# Side-chain swaps in a minibinder for Gem-associated protein 7

The target is Gem-associated protein 7 from an arthropod, possibly a single domain of it.

Target sequence: METEAPKEDNSEAIQKLRTEMRERFLRIMTALVGQKCEFTMLEKTVVRAELKGCDRDVQNFCVSNLQTALGVLPQAILRAEDIISVQLLDFPADK

Starting binder: MSRREELKKELEEAAKELEEAAEKMGIKVPVQSGLFLKGNKALDEMDKIIEKRSDISEEEKEKLDKKMIEMLNALEKFYDAIEKILDQ

Every structure and outcome here comes from computation, so the verdicts reflect predicted interfaces rather than measured binding.

## The target's helix and strand

Q: What do L43Y, R53H and E58Q do to the starting binder?

A: Predicted binding is improved, and this variant becomes the baseline. On binder helix 2, Y43 keeps leucine's packing against target R18, M21 and R22 and adds a hydrogen bond to the R18 backbone. The other positions only grazed the target, so tyrosine is the likeliest contributor, though it is not tested alone.

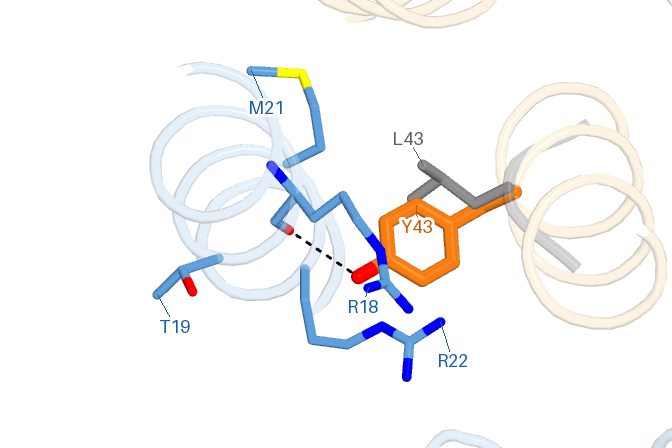
L43Y beside target R18, T19, M21 and R22, with the old side chain gray, the new one orange and target residues blue. These views use one predicted model apiece and draw its polar contacts as dashes; the description keeps to bonds found in a majority of the models.

Q: How do P30I, E76S and Y79F fare?

A: They rank worse, and the baseline stays. Binder S76 gains hydrogen bonding to target R24, F79 keeps tyrosine's partners, and I30 makes no lasting contact. Meanwhile, binder N40 and D44 lose their polar links to target R22, which may explain the drop.

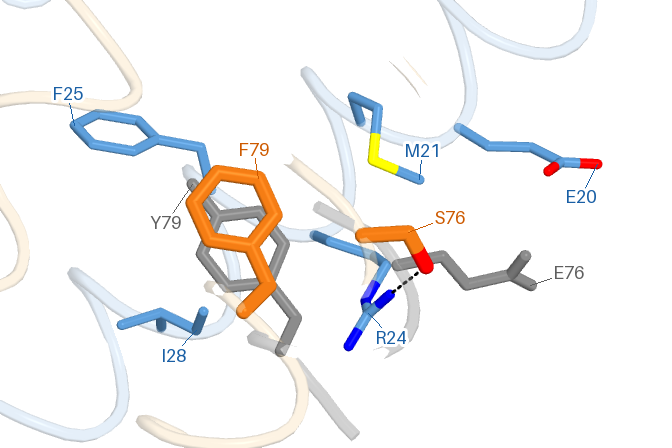
Y79F and E76S with target E20, M21, R24, F25 and I28.

Q: What about G34M, L37V and K41M?

A: The variant underperforms in silico. Binder M34 reaches target L88 and F91, but the shorter V37 gives up target F61, S85 and V86, keeping only I83. M41 cannot replace lysine's hydrogen bond to the target I83 backbone. These losses plausibly outweigh the gain.

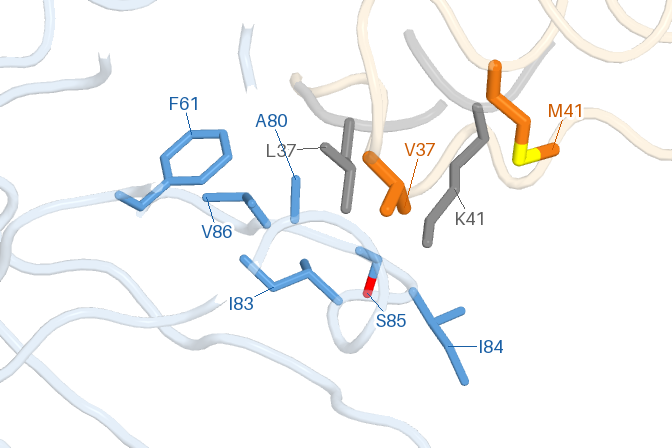
L37V and K41M near target F61, A80, I83, S85 and V86.

## Binder helices 2 and 3

Q: What happens with L72S alone?

A: It ranks far worse, and the binder cannot be placed reliably. Binder L72 rests against target L17 and R18. Small, polar serine probably leaves that stretch of helix without its hydrophobic support.

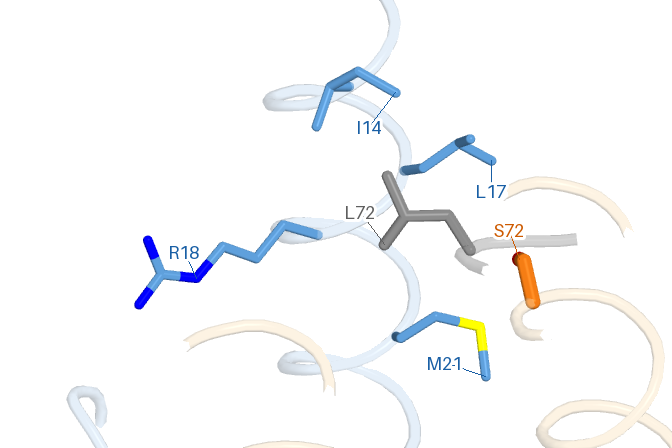
L72S with target I14, L17, R18 and M21.

Q: And N40M, D65I and E76A together?

A: Predicted binding is sharply reduced, with no trustworthy docked structure. In the baseline, binder N40 hydrogen-bonds to target R22 beside F25 and V58, while D65 meets target N10 and I14, and E76 meets target M21. All three become nonpolar, but no single swap can be blamed.

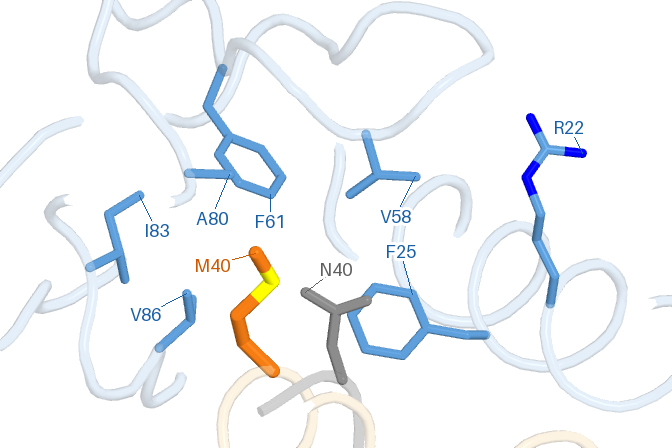
N40M among target R22, F25, V58 and F61.

Q: How do S33A, D44E and L86F compare?

A: They rank worse. The binder shifts, and the bulkier F86 trades target I28 and F91 for A31, L32 and L88. Binder position 33 loses its backbone pairing with target V86, and E44 misses the salt bridge to target R22 despite keeping its negative charge.

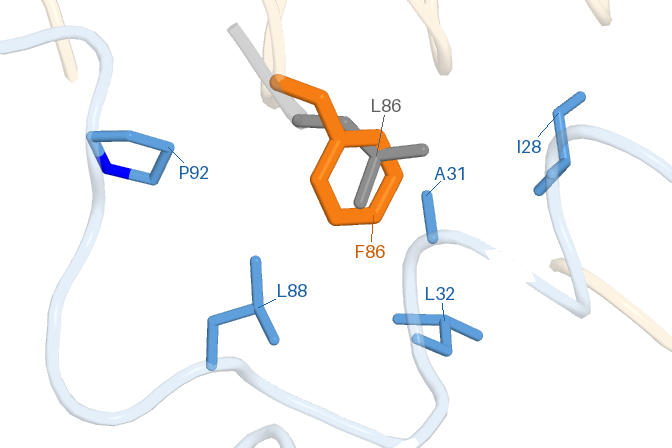
L86F near target I28, A31, L32 and L88, with the old binder laid onto the new pose.

Q: What comes of Q32D, Q58E and E76S?

A: This variant outperforms the baseline in silico and replaces it. Binder S76 stays against target M21 and adds hydrogen bonding to R24. D32 loses a backbone hydrogen bond to target S85, and position 58 reverts to glutamate without engaging the target. Serine may help, although it also appeared in a variant that ranked worse.

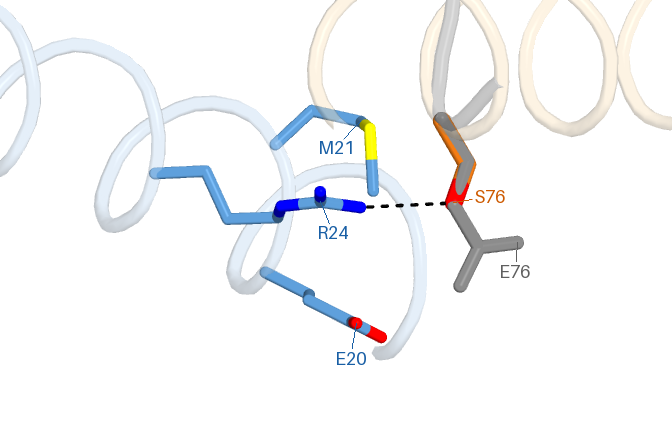
E76S with target E20, M21 and R24.

Q: What does Y43F do?

A: Predicted binding is greatly reduced. Binder F43 still lies against target R18, M21 and R22, but lacks the hydroxyl that bonded to the R18 backbone. Binder S33 also loses its pairing with target V86, suggesting that the hydroxyl influences how the whole binder sits.

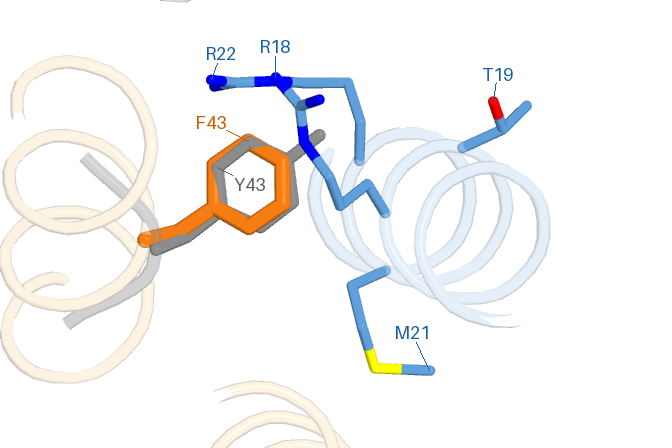
Y43F beside target R18, T19, M21 and R22.

Q: Where do N40E, L75A and I82V land?

A: Far below the baseline. Binder E40 leaves target F25 and V58, and the small A75 hardly reaches target M21, while V82 keeps target I28. Both a charge beside hydrophobic residues and thinner packing could contribute.

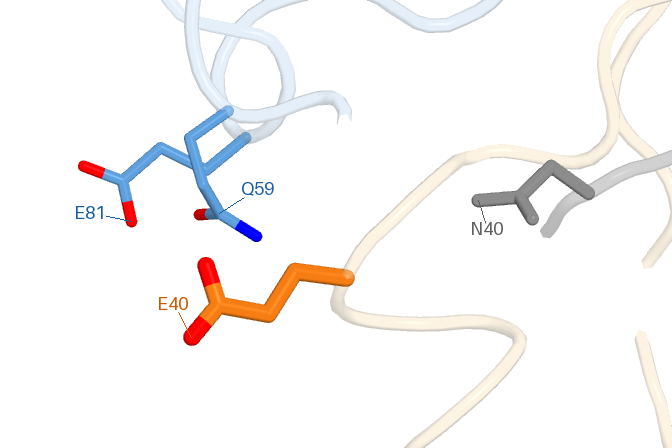
N40E with target Q59 and E81, the old binder laid onto the new pose.

## The rim and the strand-side patch

Q: What is the effect of R4Y?

A: It underperforms in silico. On binder helix 1, R4 only brushes target D94, whereas Y4 settles against target F91. The contacts do not explain the decline.

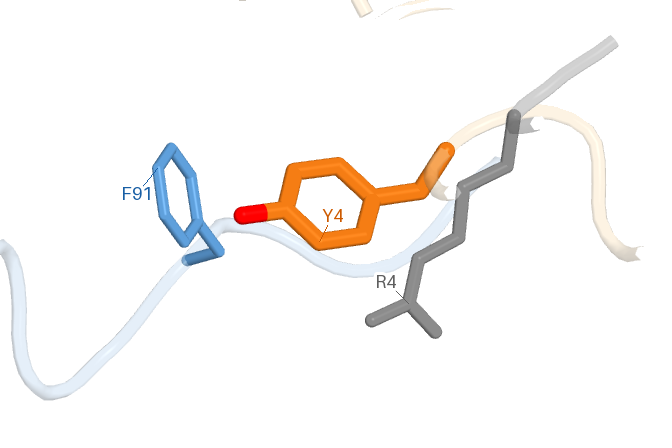
R4Y near target F91, with the old binder laid onto the new pose.

Q: How does L37I fare?

A: It ranks far worse. Binder I37 keeps target F61, I83, S85 and V86 and even adds F25. However, neighboring binder F36 loses target L51 and F61, and S33 loses its backbone pairing with target V86. Isoleucine branches closer to the backbone than leucine, which may disturb the fit around it.

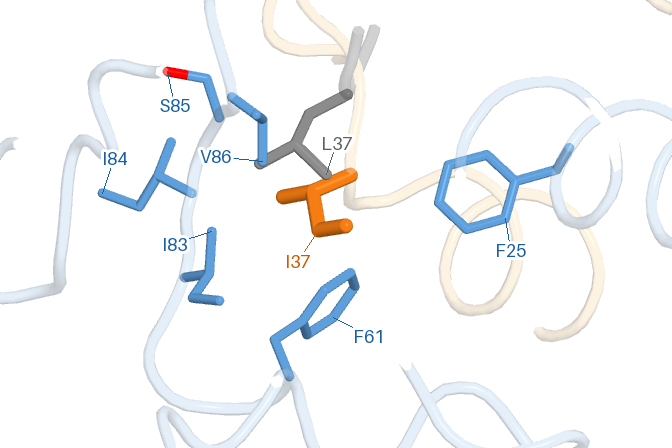
L37I among target F25, F61, I83, S85 and V86.

Q: What about E58N?

A: Predicted binding is essentially unchanged, so the baseline keeps E58. Neither side chain at this helix 3 position holds a contact with the target. Binder N40 regains its hydrogen bond to target R22, with no evident benefit.

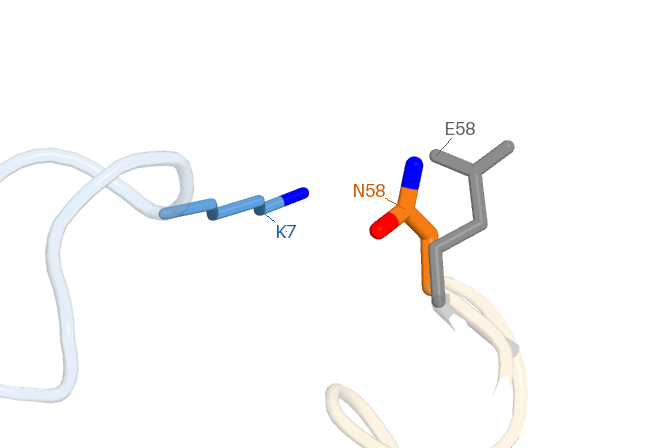
E58N with target K7.

Q: What happens with D47G?

A: It ranks better and is carried forward. Glycine gives up the salt bridge from binder helix 2 to target R18. Binder Y43 now hydrogen-bonds to R18 through its own backbone, instead of bonding to that arginine's backbone, and binder N40 reconnects with target R22. The helix may settle more comfortably, but the contacts offer no clear explanation.

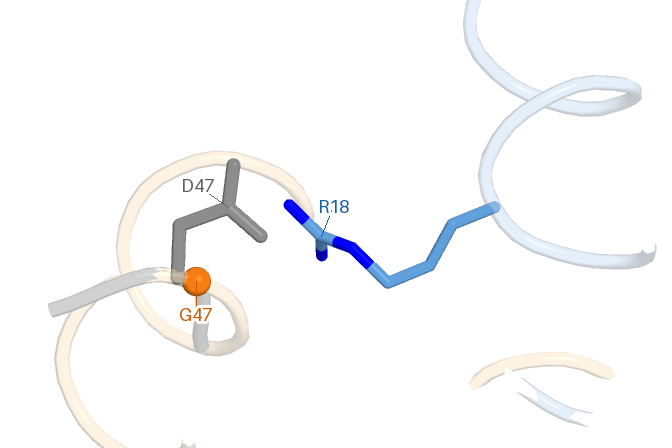
D47G beside target R18.

## Around target M21 and F25

Q: How do L37N, L75S and S76Y compare with this baseline?

A: They underperform badly in silico, yielding no dependable pose. Polar side chains replace binder L37, on the target patch around F61 and V86, and L75, on target M21. Bulky tyrosine replaces the serine bonded to target R24. Lost hydrophobic packing and crowding are both plausible causes.

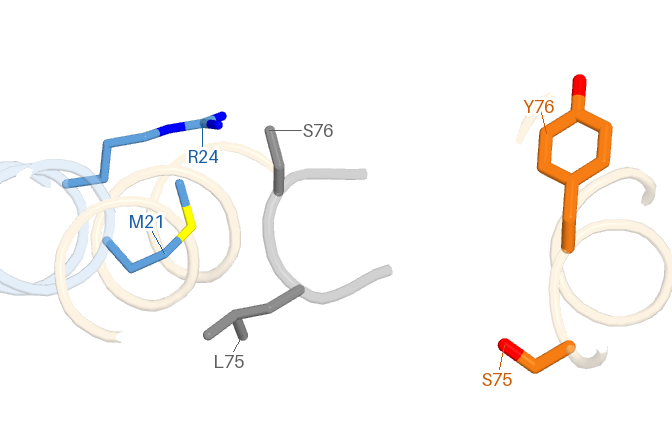
S76Y and L75S near target M21 and R24, with the variant laid onto the earlier pose.

Q: What do S33V, Y43L and Y79L do?

A: Predicted binding falls steeply. Both leucines keep the tyrosines' partners along the target helix, and V33 has no stable contact. Elsewhere, binder F36 slips off target L51 and F61. The aromatic rings may provide a fit that leucine cannot, though the swaps are not separated.

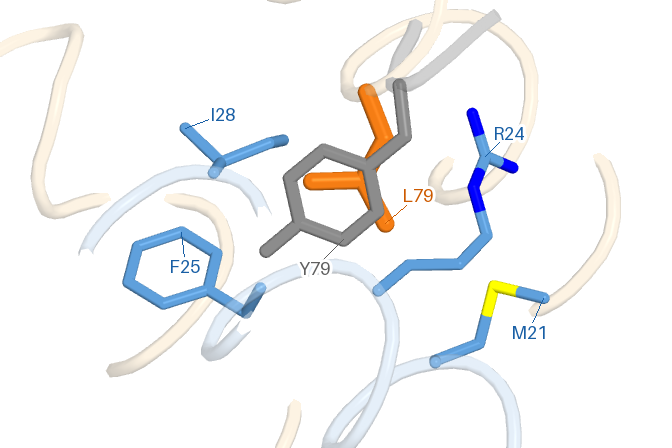
Y79L with target M21, R24, F25 and I28.

Q: And S33V with N40E and Y79F?

A: This combination ranks far worse. Binder E40 forms salt bridges with target R18 and R22, V33 meets target F25, and F79 keeps its neighbors. Yet the binder moves, and F36 again loses target L51 and F61, a loss the new contacts apparently do not repay.

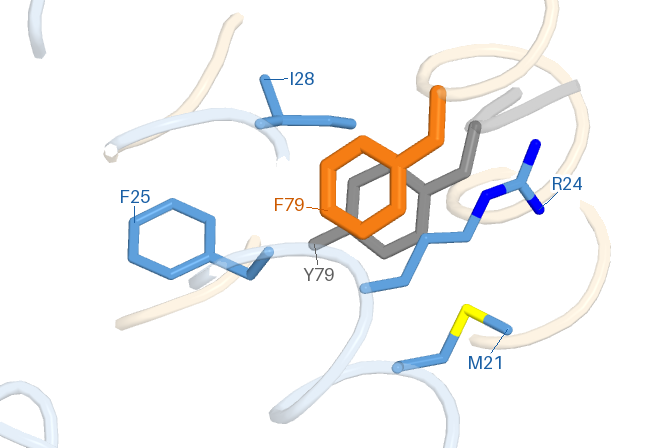
Y79F with target M21, R24, F25 and I28.

Q: What comes of K28N, P30I and N40E?

A: Predicted binding is strongly reduced. Binder loop positions 28 and 30 make no persistent contact before or after. E40 forms a salt bridge with target R22 and retains F25 and V58, but binder Y43 loses target M21 and L86 loses target F91. N40E is a recurring suspect, though never isolated.

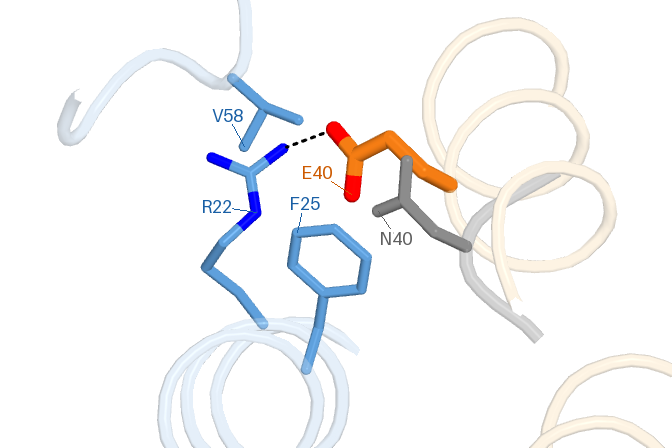
N40E among target R22, F25 and V58.

Q: How do F36Q, L72R and E83Q fare?

A: They rank far worse, and no convincing complex emerges. Binder F36 had filled a hydrophobic pocket lined by target F25, M29, L32, L51, F61, V86 and L88, probably a poor home for glutamine. L72R puts a charge where leucine met target I14 and L17, and E83Q removes the charge that paired with target R24.

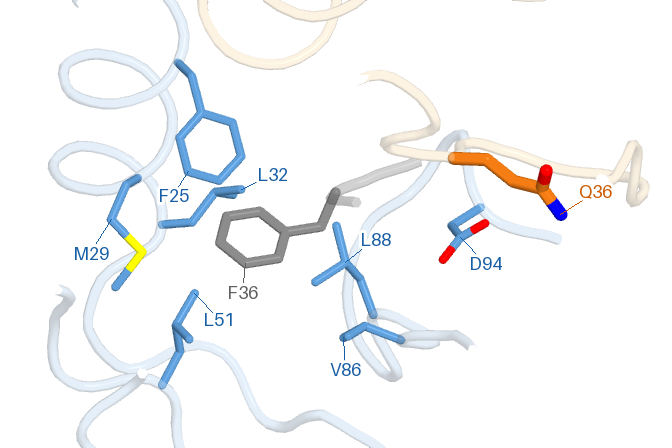
F36Q near target F25, M29, L32, L51, V86 and L88, with the variant laid onto the earlier pose.

## The whole interface

The best design is the D47G variant, which also carries Q32D, L43Y, R53H and E76S. It ranks far better than the start, and its predicted interface is confident.

Final binder: MSRREELKKELEEAAKELEEAAEKMGIKVPVDSGLFLKGNKAYDEMGKIIEKHSDISEEEKEKLDKKMIEMLNALSKFYDAIEKILDQ

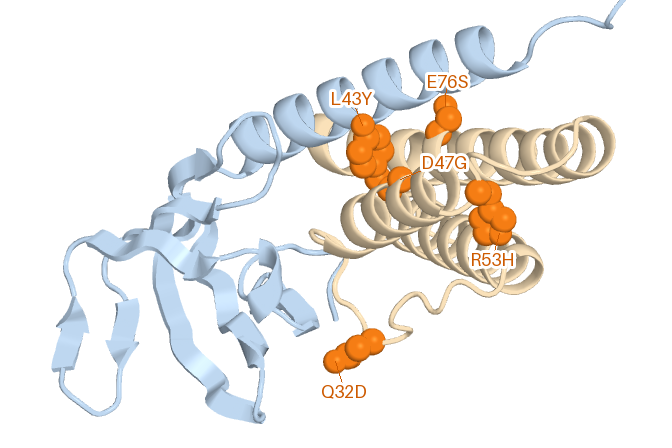
The final complex, with the target pale blue, the binder pale orange and side chains that differ from the start as orange spheres.

The predictions favor a hydrophobic center of the proper shape: binder F36 in the pocket around target F25, L37 against the target strand, and L72 on target I14 and L17. Single swaps support leucine at 37 and 72, and tyrosine over phenylalanine at 43. Support for binder F36, L75 and Y79 comes only from contacts and combined swaps.

Around that center, they favor polar partners for the target's arginines: neutral N40 and acidic D44 for target R22, and small S76 with acidic D80 and E83 for target R24. At binder position 47, however, glycine is preferred to a salt-bridging aspartate.

The predictions argue against shrinking the core leucines or making them polar, against branching near the backbone at binder position 37 and, less certainly, against glutamate at 40. They also discourage adding a contact at the cost of unseating binder F36.